Designing an antibody against a Paenibacillus DUF2508 protein

Our target is a DUF2508 domain-containing protein from Paenibacillus, possibly just one domain of it: MVWWKWWNRRTREQQEQVVSEKMMLYREICAAKNDWENAHALFQEAVEADEVDYAIYMLEATEKRYDMLLKRAKRTNLSVLTLSA

We start from this antibody Fv, numbered sequentially along each chain, with H: and L: marking its heavy and light residues and target residues left unprefixed: VH: EVQLVESGGGLVQPGGSLRLSCAASGYTDETYYMNWVRQAPGKGLEWMGWINSGISTTIYADSVKGRFTFSLDTSKSTAYLQMNSLRAEDTAVYYCARSKFTRALEYWGQGTLVTVSS VL: DIQMTQSPSSLSASVGDRVTITCKASQNVNSYLAWYQQKPGKAPKALIYSASTLQSGVPYRFSGSGSGTDFTLTISSLQPEDFATYYCQQLYSKTQTFGQGTKVEIK

Every structure and outcome here is computed, and none comes from a binding experiment.

The first step combines H:Y27→F, H:Y33→I and L:Y32→E, and the variant is predicted to bind more weakly than the start, our baseline. These tyrosines hydrogen-bond to K74, hydrogen-bond to H40 and lie against I56, respectively. Neither heavy-chain replacement can make such a bond, but the new complex is too uncertain to show which mutation matters.

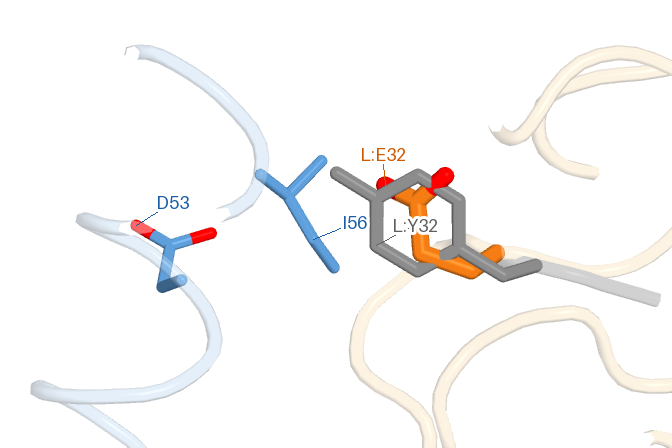
L:Y32→E near target D53 and I56, with the old side chain gray, the new one orange and the target's residues blue. In every panel, a dashed line is a polar contact in that particular model; the description keeps to bonds found in a majority of the models.

Next come H:T31→Y, H:Y33→M and L:Y32→F, and predicted binding is far weaker. H:T31, in CDR-H1, nestles against W36 and Y66 and hydrogen-bonds to D67. A tyrosine may be too bulky there, though without a reliable structure that remains a guess.

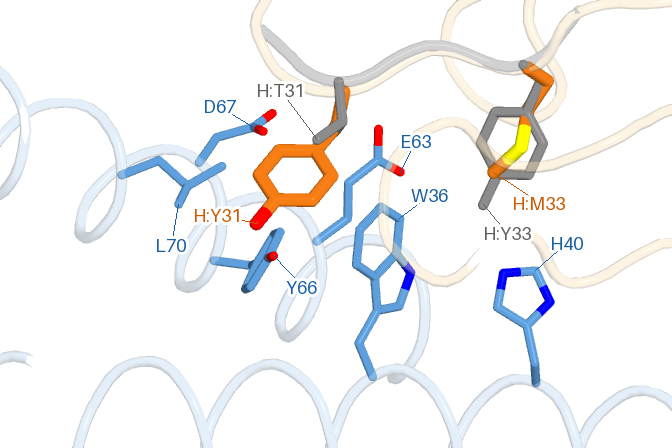
H:T31→Y and H:Y33→M, overlaid on the baseline pose, with target W36, H40, E63, Y66, D67 and L70.

With H:I59→N and H:K100→N, the antibody is predicted to bind more weakly. H:K100, in CDR-H3, forms salt bridges with E63 and D67, whereas asparagine finds no lasting partner. H:Y33 picks up E63, and position 59 loosens against Q44. Losing a positive charge beside two acids is the likelier cost.

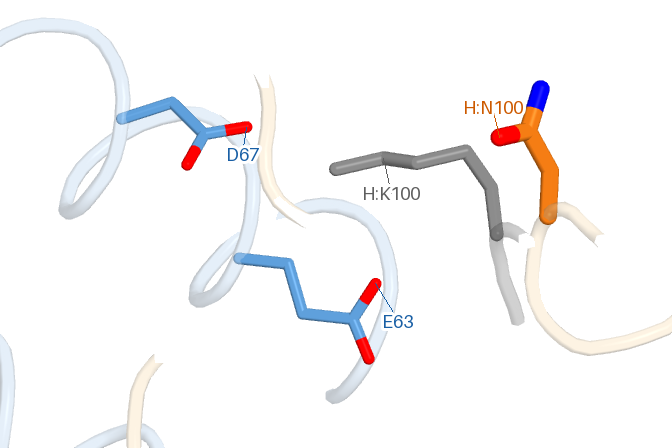
H:K100→N with target E63 and D67.

Now we try H:E30→L, H:Y33→V and H:I55→S, which together weaken predicted binding. Leucine cannot keep the salt bridge from H:E30 to K71, and serine offers little of the surface that H:I55 spreads over K33, W36, E37 and H40. Where this variant sits is unclear.

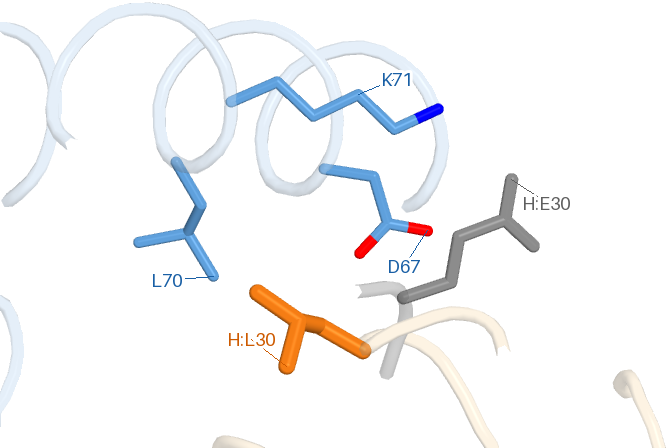
H:E30→L, overlaid on the baseline pose, with target D67, L70 and K71.

After H:D29→H, H:T102→V and L:Y32→H, predicted binding is about the same. Position 29 shifts from K71 to K74. Valine trades the threonine's hydrogen bond to E60 for packing, and the light-chain histidine still rests on I56. These may be even exchanges, and we keep the baseline.

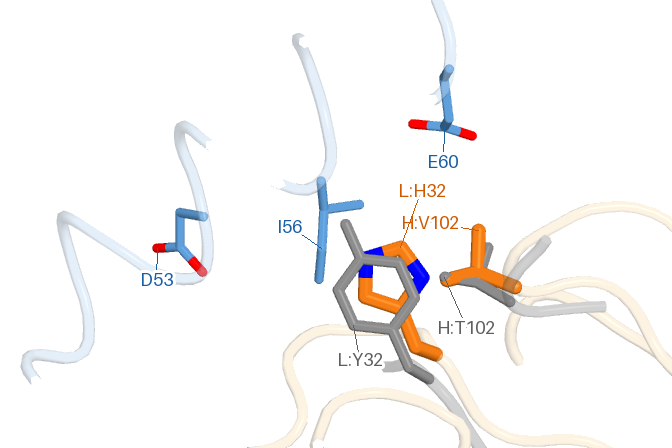
H:T102→V and L:Y32→H with target D53, I56 and E60.

H:G54→T with H:I59→K also leaves predicted binding essentially unchanged. Threonine gives CDR-H2 a side chain to lay against W36 and Y66, while lysine only grazes Q44. Hydrogen bonds appear at E63 and A46, but H:Y27 lets go of K74, so gains and losses may cancel.

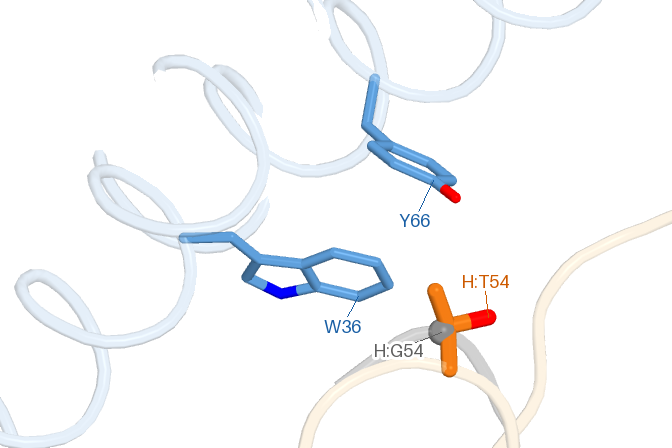
H:G54→T with target W36 and Y66.

On its own, H:T57→I is predicted to bind about as tightly as the baseline. This CDR-H2 residue now reaches E37 as well as H40, but the extra contact brings no clear benefit, and we leave it behind.

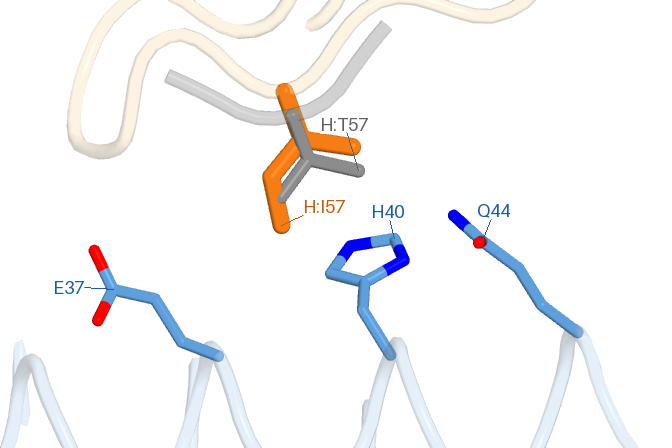
H:T57→I with target E37, H40 and Q44.

The pair H:I59→L and L:Y32→R is predicted to bind more tightly. In CDR-L1, arginine keeps the tyrosine's contact with I56 and adds a salt bridge to E60. Since leucine merely brushes Q44, the new charge pair is the more plausible source of the gain. Both mutations enter the baseline.

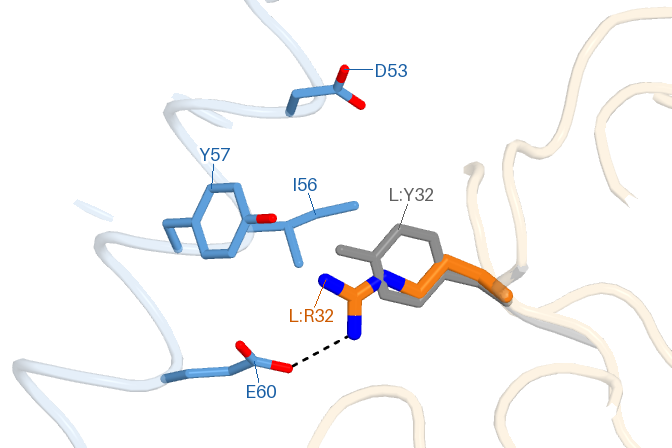
L:Y32→R with target D53, I56, Y57 and E60.

Then comes H:I55→P, and the model expects weaker binding. Proline retains W36 and E37 but loses K33 and H40, suggesting that in this version of CDR-H2 its compact ring covers too little of the helix.

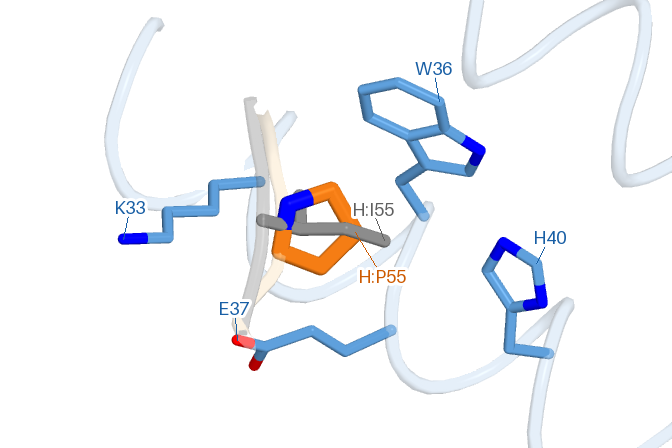
H:I55→P with target K33, W36, E37 and H40.

Trimming a methyl group with H:T102→S gives a design predicted to bind more tightly. Yet the threonine's hydrogen bond to E60 disappears, and serine holds no consistent contact with the target. The contacts do not explain this gain. Serine joins the baseline.

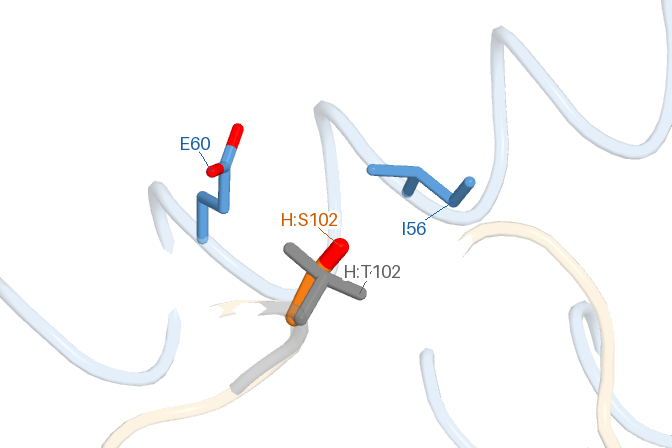
H:T102→S with target I56 and E60.

When we make H:Y33→M and L:R32→T, predicted binding weakens. Methionine gives up the tyrosine's packing on W36 and H40 and its hydrogen bond to H40, while threonine loses the salt bridge to E60. H:S102 gains a hydrogen bond to E60, apparently too little to compensate.

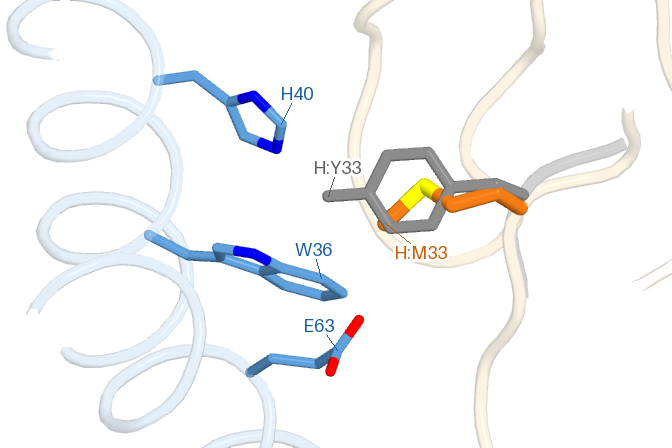
H:Y33→M with target W36, H40 and E63.

H:E30→N together with H:Y33→T is predicted to bind far more weakly. Asparagine would relieve the repulsion between H:E30 and D67, but forfeit the salt bridge to K71, and threonine probably cannot reach H40. No dependable arrangement emerges to confirm either idea.

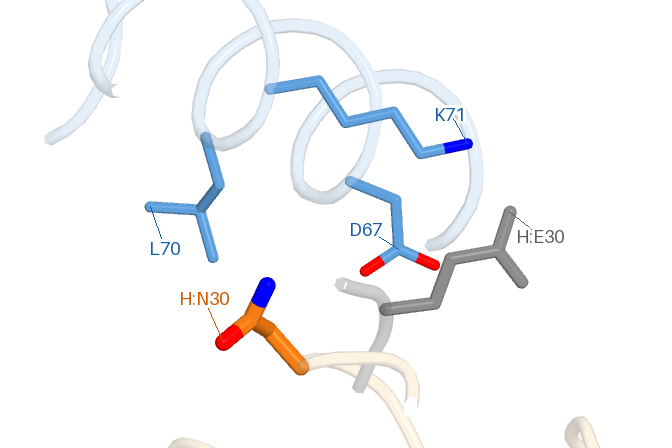
H:E30→N, overlaid on the baseline pose, with target D67, L70 and K71.

The next step brings H:Y33→N, H:N52→F and L:R32→W, and again predicted binding is much weaker. It removes the ring on H40 and the charge facing E60, and enlarges a CDR-H2 residue already touching W36. The model cannot place this variant convincingly, so the causes stay entangled.

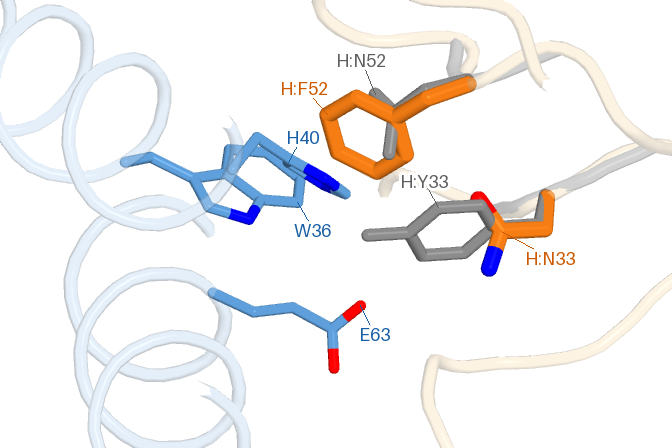
H:N52→F and H:Y33→N, overlaid on the baseline pose, with target W36, H40 and E63.

Within CDR-H2, we now combine H:N52→T, H:I55→P and H:T57→I, and the antibody is predicted to bind more tightly. Threonine stays on W36. Proline lies against K33, W36, E37 and Y66, leaving H40 to the new isoleucine, which also meets W36 and E37. Remember that, on earlier baselines, proline alone lost ground and isoleucine alone was neutral. The three may work as a unit, with position 57 covering what proline vacates. We carry them all forward.

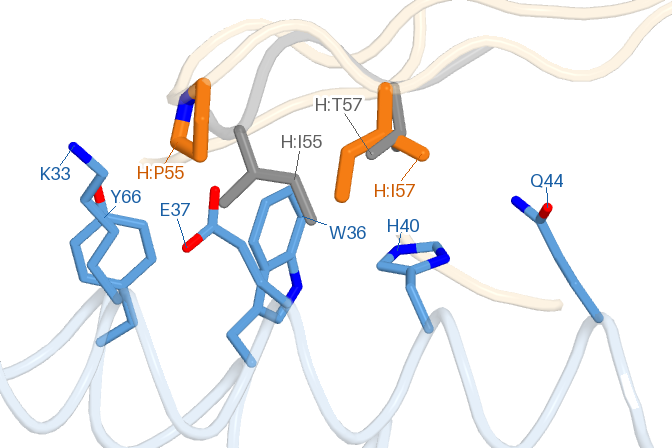
H:I55→P and H:T57→I with target K33, W36, E37, H40, Q44 and Y66.

Two reversions, H:T52→N and L:R32→Y, yield a variant predicted to bind more weakly. Tyrosine hydrogen-bonds to D53 and rests on I56, but the salt bridge to E60 is gone. Asparagine still touches W36, while H:I57 slips off it. Either change could outweigh a new salt bridge between H:D29 and K74.

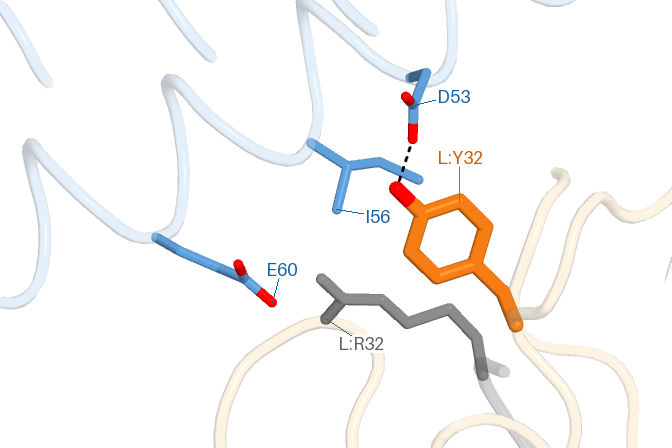
L:R32→Y with target D53, I56 and E60.

With H:D29→S, H:F101→Y and L:K94→Q, predicted binding becomes far weaker. H:F101, in CDR-H3, lies across F43, I56, L59 and E60, and tyrosine loses the first two, perhaps because its hydroxyl suits that hydrophobic patch poorly. Serine moves from K71 to K74, and glutamine in CDR-L3 stays against F43 and Q44. The ring is my main suspect, but it is not tested alone.

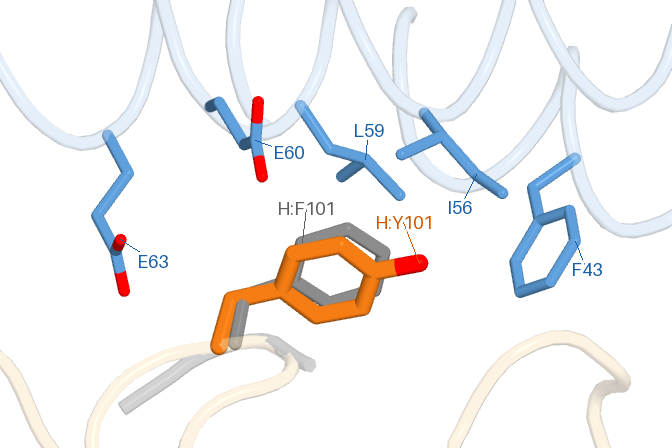
H:F101→Y with target F43, I56, L59, E60 and E63.

The single mutation H:T52→E is predicted to bind far more weakly. Glutamate still meets W36, but H:I57 loses that tryptophan and H:F101 loses its backbone hydrogen bond to E63. A longer, charged side chain may be hard to bury here and may disturb its neighbors.

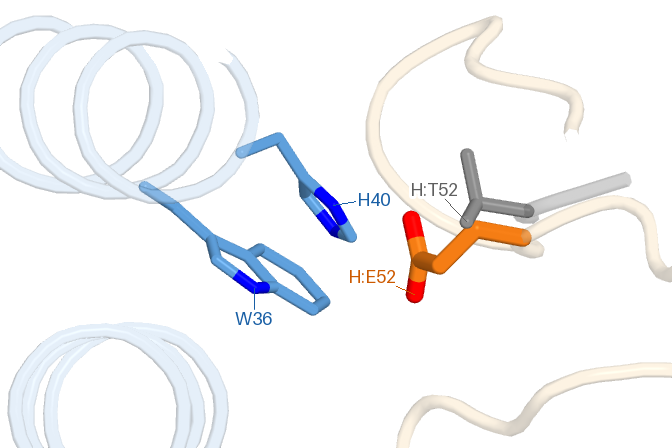
H:T52→E with target W36 and H40.

Our best design therefore carries H:N52→T, H:I55→P, H:T57→I, H:I59→L, H:T102→S and L:Y32→R. It is predicted to bind far more tightly than the start, with moderate confidence in the modelled interface. Here is its sequence: VH: EVQLVESGGGLVQPGGSLRLSCAASGYTDETYYMNWVRQAPGKGLEWMGWITSGPSITLYADSVKGRFTFSLDTSKSTAYLQMNSLRAEDTAVYYCARSKFSRALEYWGQGTLVTVSS VL: DIQMTQSPSSLSASVGDRVTITCKASQNVNSRLAWYQQKPGKAPKALIYSASTLQSGVPYRFSGSGSGTDFTLTISSLQPEDFATYYCQQLYSKTQTFGQGTKVEIK

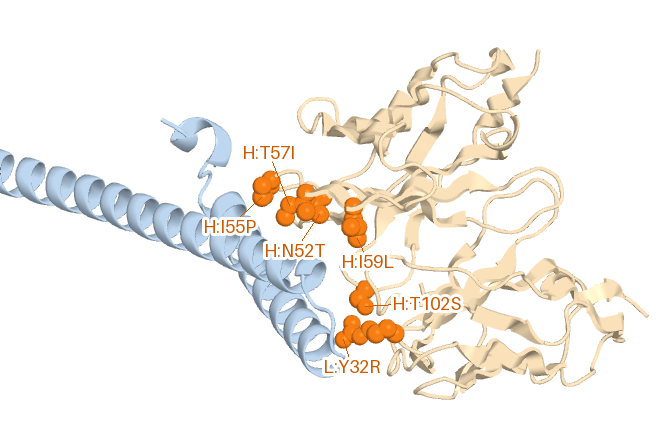
The final complex, with the target pale blue, the binder pale orange and side chains that differ from the start as orange spheres.

So what does this helical target want? The predictions favor positive charges facing its acids, with H:K100 at E63 and D67 and L:R32 at E60. They favor phenylalanine at H:101 over F43, I56 and L59. Around W36, E37 and H40, they favor a small neutral H:T52 with H:P55 and H:I57, taken as a set. They also favor keeping H:Y33 on H40: every variant replacing it fares worse, although each carries other mutations too. At H:102, small serine is preferred to threonine, for reasons the contacts leave open.

Around that core, the favored design keeps hydrogen bonds from H:T31 to D67, H:Y27 to K74, L:N30 and L:Y92 to D53, and L:K94 to the backbone of Q44, along with the salt bridge from H:E30 to K71. The predictions argue most directly against glutamate at H:52 and against proline at H:55 without its accompanying changes. More tentatively, they discourage bulk at H:31, a hydroxyl on the H:101 ring, and removing either positive charge that faces the acids.